# Antibody mutations against a MerR family regulator

The target was a MerR family transcriptional regulator from Salicibibacter, possibly a single domain of it. The site combined a largely basic helical patch with a pair of strands and the loop joining them.

Target sequence: MPLFSIRIVKDLTDLTPRQIRYYESHGFVTPARTEGNQRLFSFADVDRLLDIKQLTERGINMAGIKEVFRDRAEQEEKQSKAERERIETKRLHEQLRWEALNNAHAHKASMIQGQIAHFFH

Starting antibody Fv: VH: EVKLDETGGGLVQPGRPMKLSCVASGFTYTIKNYNWVRQSPEKGLEWVAQILIEDDETETYYSDSVKGRFTISRDDSKSSVYLQMNNLRVEDMGIYYCTGLADNTLYWGQGTSVTVSS VL: DVVMTQTPLSLPVSLGDQASISCRSSQSLLSSNGENFLRWYLQKPGQSPKVLIYKATNRASGVPDRFSGSGSGTDFTLKISRVEAEDLGVYFCSQSQGPKETFGGGTKLEIK

Modelled complex:
Amino acid sequence: MPLFSIRIVKDLTDLTPRQIRYYESHGFVTPARTEGNQRLFSFADVDRLLDIKQLTERGINMAGIKEVFRDRAEQEEKQSKAERERIETKRLHEQLRWEALNNAHAHKASMIQGQIAHFFH
Amino acid sequence: EVKLDETGGGLVQPGRPMKLSCVASGFTYTIKNYNWVRQSPEKGLEWVAQILIEDDETETYYSDSVKGRFTISRDDSKSSVYLQMNNLRVEDMGIYYCTGLADNTLYWGQGTSVTVSS
Amino acid sequence: DVVMTQTPLSLPVSLGDQASISCRSSQSLLSSNGENFLRWYLQKPGQSPKVLIYKATNRASGVPDRFSGSGSGTDFTLKISRVEAEDLGVYFCSQSQGPKETFGGGTKLEIK
Repeated sequence: MPLFSIRIVKDLTDLTPRQIRYYESHGFVTPARTEGNQRLFSFADVDRLLDIKQLTERGINMAGIKEVFRDRAEQEEKQSKAERERIETKRLHEQLRWEALNNAHAHKASMIQGQIAHFFH
Repeated sequence: EVKLDETGGGLVQPGRPMKLSCVASGFTYTIKNYNWVRQSPEKGLEWVAQILIEDDETETYYSDSVKGRFTISRDDSKSSVYLQMNNLRVEDMGIYYCTGLADNTLYWGQGTSVTVSS
Repeated sequence: DVVMTQTPLSLPVSLGDQASISCRSSQSLLSSNGENFLRWYLQKPGQSPKVLIYKATNRASGVPDRFSGSGSGTDFTLKISRVEAEDLGVYFCSQSQGPKETFGGGTKLEIK
């Protein structure tokens, strides 16, 4: 996936490099670094910075912004856990159905074999 | 030929300052990432400080052992990097190397010796 | 801090032998870009360290092809296919993931 230099991020977000570094220092984004220690931002990093810009424009301070992102992270974790649980439940249900069909097939085959054996007398 | 040359080392008493210089010569472009790395028998090779230009802005980084006492700076018009070392301690003693990273090529100077002794 | 551990500490060889030096990091050096930020250096007596390998596998300019680096994540190896007298000295690995480069303790390559 593409990664963006701080110059590109500056152009995309209309934030100053000082603002971007400030938000990084507070843990809102953690861009990758080149071996020469140049910042490389993901799409998710850019989205996060745009969210911060919007929140600050609404007058929300840094403590409030941290709380907003903490609440979003908790909701996303709950939704992700629920989705994983739904996927596992679906997989288990499909596995049990497959096993039941195989058991019913084996049981039906055994009953048919007995009926056939009886018939050939 | 491209090279980095350190100067300014010598003997200094604990608590006193010293300034190291590093001159980059033969480069056709500005090196954006410079470091100071020191070497001692006790601690081996140890990164000290970095000065970096990213999108025309300068950033500096320091190891915890020197933070607050050392200041790295650069003057690109002179192709030079400096390390101002204040309140020197015996554990700061060693050979100090200037390094510069240009693309994937890492250059090292010859080193300058810093002896801290009362 | 990322701790770099080198083995062996001393590696006696005969000229012409293959030599192999191991470097292990306490954390993965594999970046999100798929690059391993590991360097190998040779320091000859009275000289500064010289880069042999960068990003785990790439030979620096002027380094003979008898030097090769391999590995990924936490385990890395430097191999010298045919040791020559000019290869003697102390080899260091380092992690280069950020401003704080940390170095291994060194491996002395010396003649038996």

Residues are numbered sequentially along each chain. Structures and binding changes were all computed, and none was checked by measurement.

At the start, acidic residues of heavy-chain CDR-H2 faced target R7, K10, R21 and R39. Both antibody chains met the target's T34–Q38 turn, with the light chain gathered around E35. Each variant was built on the incumbent, the best design up to that point.

## CDR-H2 and the light-chain loops

Heavy-chain D55T with light-chain F37A/P99I was predicted to destabilize the complex. Heavy-chain D55 had packed on target R7 and formed a salt bridge with K10, light-chain F37 had covered T34 and E35, and light-chain P99 had grazed N37. The variant could not be placed reliably. Losing a charge and an aromatic ring may both have mattered.

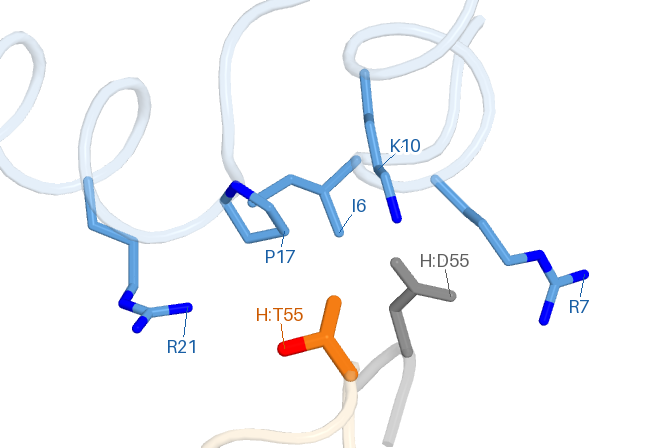
Heavy-chain D55T near target I6, R7, K10, P17 and R21, with the old side chain gray, the new one orange and target residues blue. Here and below, any dashes link polar atoms that lie close in one sampled model; the text follows the consensus of the predictions, so the two can differ.

Light-chain F37Y left predicted binding essentially unchanged. Tyrosine still packed on target E35 and traded the T34 contact for a hydrogen bond to the R33 backbone, apparently an even exchange. Phenylalanine stayed.

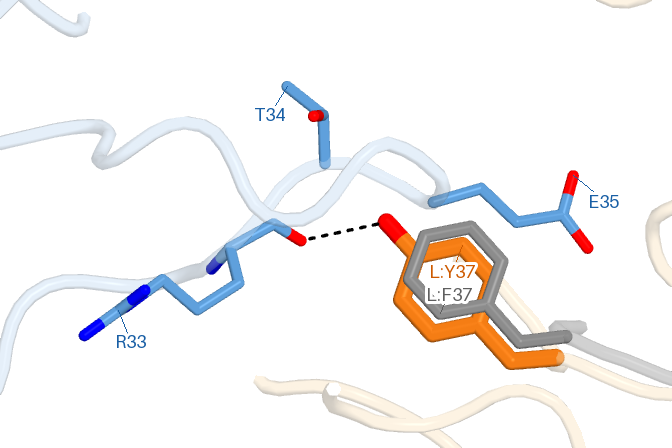
Light-chain F37Y beside target R33, T34 and E35.

Heavy-chain L52Y/E54P with light-chain F37S was computed to be strongly unfavorable. Heavy-chain L52 had rested on target N37, while E54 had packed on I6, Q38 and R39, paired with R21 and R39, and hydrogen-bonded to the R39 backbone. No dependable pose emerged. Proline lacks glutamate's charge and reach, but the bulkier tyrosine or the missing light-chain ring could also have contributed.

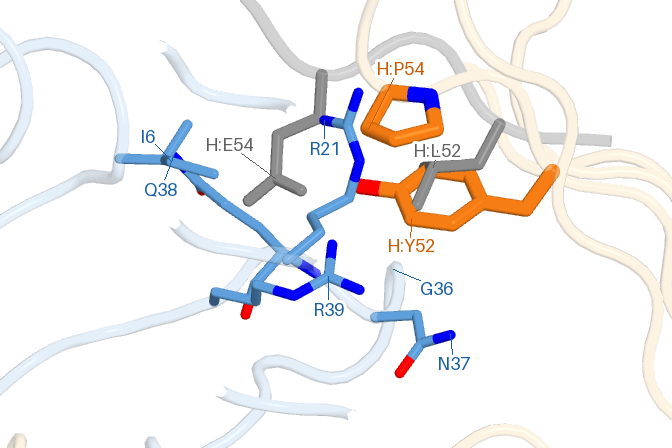
Heavy-chain L52Y/E54P near target I6, R21, G36, N37, Q38 and R39.

Light-chain T57S, in CDR-L2, made no appreciable difference to the score and was dropped. Neither side chain touched the target consistently. Elsewhere, packing on target R21 passed from heavy-chain E59 to E57.

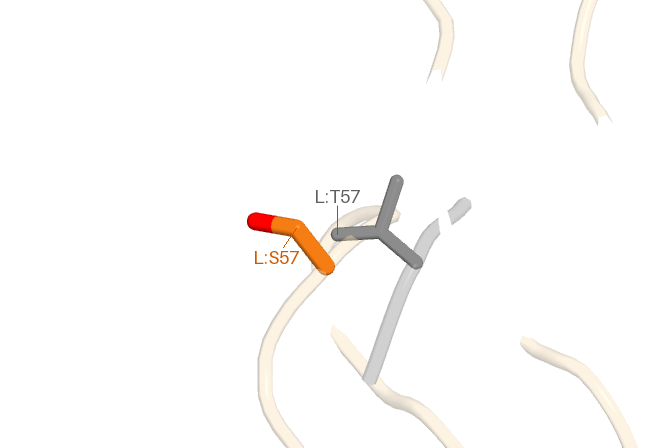
Light-chain T57S, with no target residue close enough to draw.

## Around the target's turn

With heavy-chain N33L and light-chain R39Y/K55R, predicted binding was reduced. Leucine kept the packing on target G36 but could not reproduce asparagine's hydrogen bond to its backbone. The salt bridge with target E35 moved from light-chain position 39 to R55, and the new tyrosine hydrogen-bonded to E35. Light-chain S96 let go of E35, while heavy-chain D56 paired with target R7. The new contacts apparently did not repay the losses.

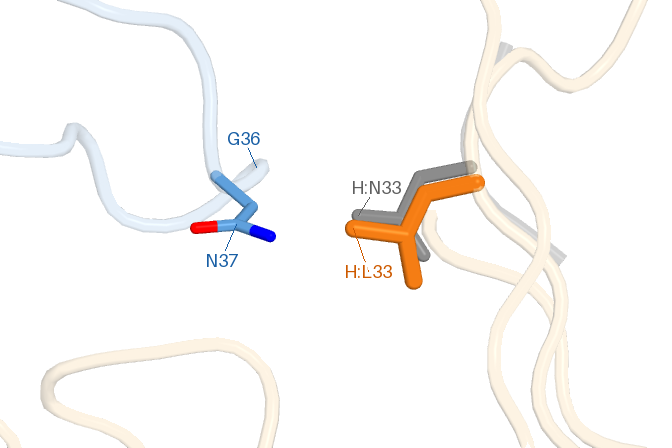
Heavy-chain N33L beside target G36 and N37.

Heavy-chain L52A alone was inferior by the score. Leucine had packed on target N37, and with alanine the binding geometry became uncertain. A methyl group was probably too short to support the turn.

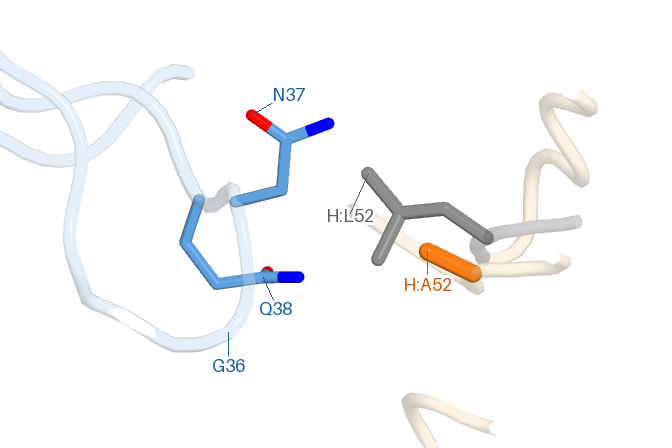
Heavy-chain L52A near target G36, N37 and Q38.

Heavy-chain K32P was predicted to stabilize the complex and became the incumbent. This CDR-H1 lysine had no persistent contact, and proline only brushed target Q38. Heavy-chain L101 gained packing on target E35 and G36, while heavy-chain E57 lost its salt bridge with R21. Proline may have stiffened the loop, or removing a positive charge may have suited the basic site.

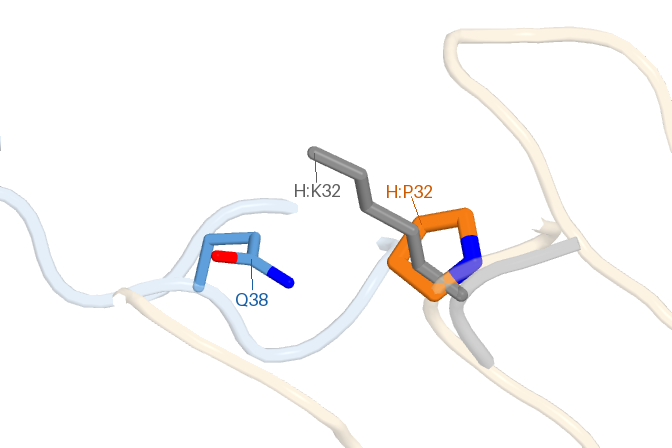
Heavy-chain K32P beside target Q38.

Heavy-chain D103G with light-chain N33I/P99A was computed to be favorable, and all three mutations were carried forward. Light-chain N33 had only skimmed target L3 and L40, whereas isoleucine packed on P2 and L40, a plausible hydrophobic match. Heavy-chain position 103 remained out of steady contact, and light-chain position 99 still grazed target N37. Heavy-chain N33 and L101 lost packing on target G36 and E35, respectively. No mutation could be credited alone.

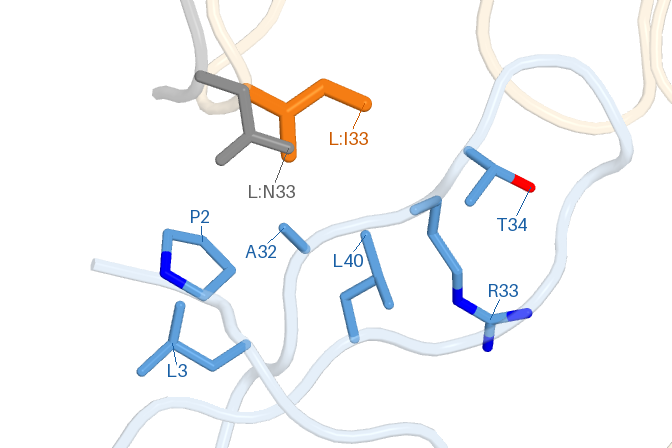
Light-chain N33I among target P2, L3, A32, R33, T34 and L40.

## The helical patch and the interface rim

Predicted binding improved with heavy-chain I53K/E57D and light-chain S96K, making this variant the incumbent. In the previous model, heavy-chain E57 had packed on target R21 but paired with R18; the shorter aspartate both packed on and paired with R21. Heavy-chain position 53 lost its backbone hydrogen bond to target Q38, and light-chain position 96 its hydrogen bond and packing with E35. Heavy-chain N33 regained packing on target G36, but heavy-chain E54 released R21 and light-chain I33 released P2. With so many losses, the contacts did not readily explain the gain.

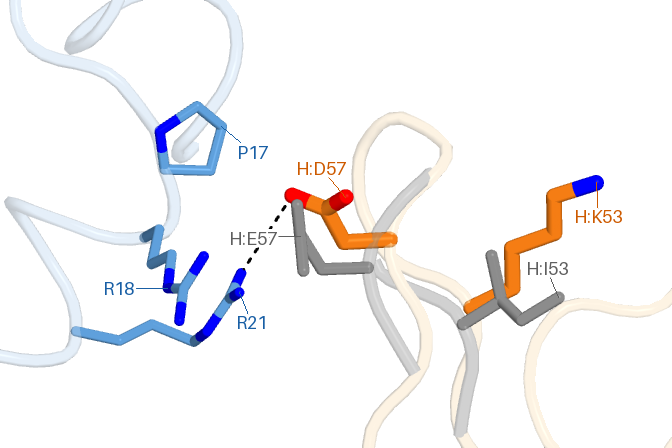
Heavy-chain I53K/E57D with target P17, R18 and R21.

Light-chain S32G was computed to be neutral and was not kept. Serine had made glancing contact with target A32, and glycine lay similarly near P2 and A32. Neighboring light-chain I33 recovered its packing on P2 without evident benefit.

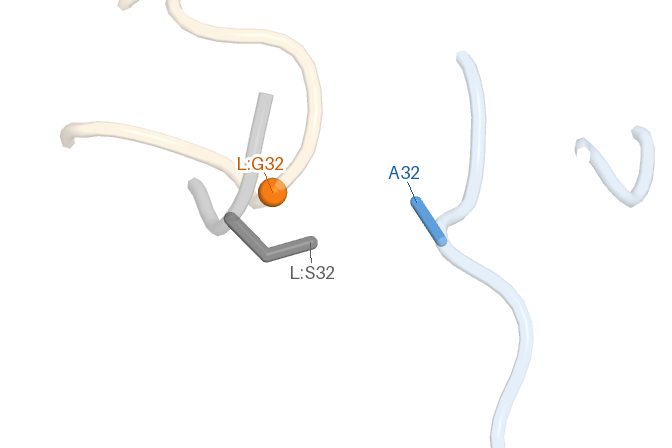
Light-chain S32G beside target A32.

Heavy-chain A102L, in CDR-H3, scored about level with the incumbent, which stood. Neither residue engaged the target steadily, so the added hydrophobic bulk presumably found no partner.

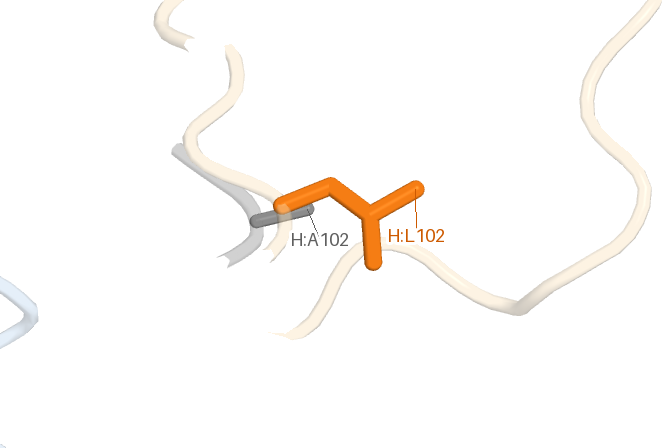
Heavy-chain A102L, with no target residue within drawing range.

## CDR-H2 and its neighbors

Heavy-chain Y34M/L52N with light-chain S32G left predicted binding about the same and was set aside. Leucine's packing on target N37 and Q38 gave way to asparagine's hydrogen bonds with the N37 backbone and with Q38. Heavy-chain K53 and light-chain K96 also gained hydrogen bonds to the turn, and light-chain I33 again packed on target P2. Heavy-chain position 34 and light-chain position 32 stayed peripheral. Asparagine, unlike alanine, may have been long enough to replace packing with polar contacts.

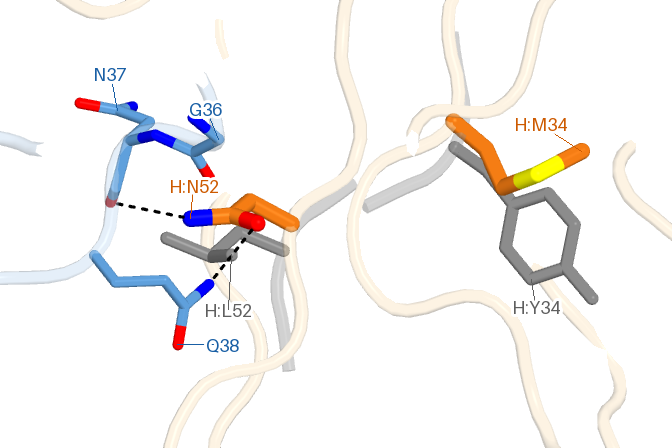
Heavy-chain Y34M/L52N near target G36, N37 and Q38.

Heavy-chain E59W was predicted to destabilize the complex. Glutamate had formed a salt bridge with target R39. Tryptophan instead packed on R21, which heavy-chain D57 no longer did, and light-chain I33 regained P2. An aromatic ring seemed a poor substitute for negative charge among these arginines.

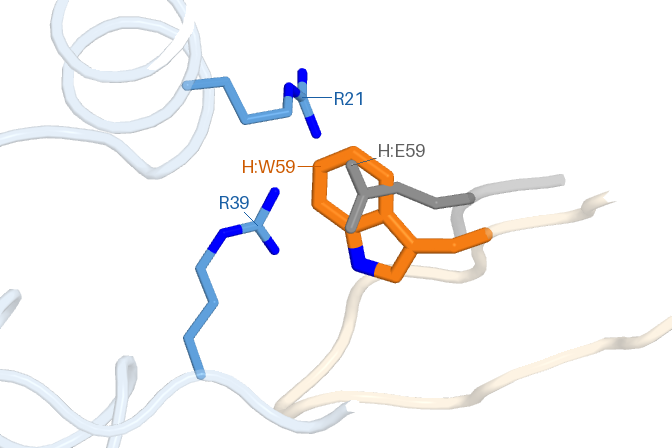
Heavy-chain E59W beside target R21 and R39.

Heavy-chain D57G with light-chain F37G/K96D was far inferior by the score. The glycines gave up the packing and salt bridge with target R21 and the cover over T34 and E35. Light-chain D96, like the lysine, hardly touched target E35, but brought a like charge near it. New packing by heavy-chain D55 on target P17 and light-chain I33 on P2 apparently could not compensate.

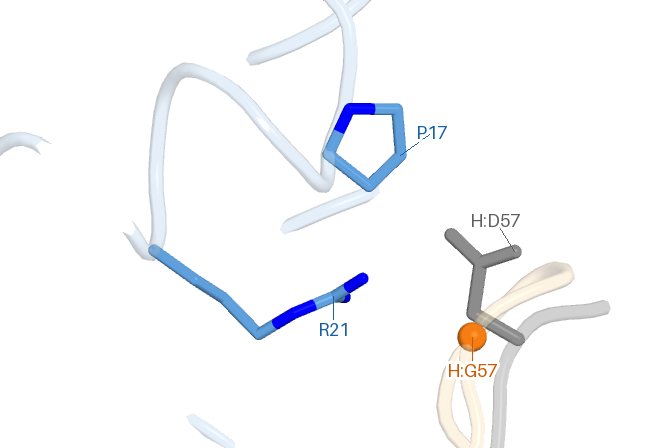
Heavy-chain D57G near target P17 and R21.

## The complex as a whole

The best design carried heavy-chain K32P/I53K/E57D/D103G and light-chain N33I/S96K/P99A. Its predicted binding was greatly improved over the start, with moderate confidence in the modelled interface.

Final sequence: VH: EVKLDETGGGLVQPGRPMKLSCVASGFTYTIPNYNWVRQSPEKGLEWVAQILKEDDDTETYYSDSVKGRFTISRDDSKSSVYLQMNNLRVEDMGIYYCTGLAGNTLYWGQGTSVTVSS VL: DVVMTQTPLSLPVSLGDQASISCRSSQSLLSSIGENFLRWYLQKPGQSPKVLIYKATNRASGVPDRFSGSGSGTDFTLKISRVEAEDLGVYFCSQKQGAKETFGGGTKLEIK

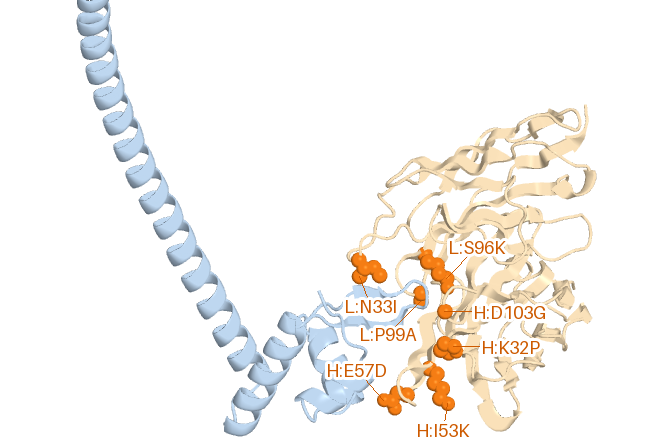
The final complex, with the target pale blue, the binder pale orange and side chains differing from the start as orange spheres.

The predictions favored an acidic CDR-H2 against the basic patch: heavy-chain E54 and E59 for target R39, D55 for K10 and D57 for R21. Only E59 was changed in isolation. At the turn, they favored heavy-chain N33 and Q50 hydrogen-bonding to target G36 and N37, and a mid-sized side chain at heavy-chain position 52. Around target E35, the preferred arrangement kept light-chain R39 and K55, with phenylalanine or tyrosine at position 37. Proline suited heavy-chain position 32, and hydrophobic light-chain I33 near target L40 belonged to a favorable combination.

The predictions argued against removing the CDR-H2 acids, trimming heavy-chain L52 to alanine and, from combined variants only, putting a small residue at light-chain position 37.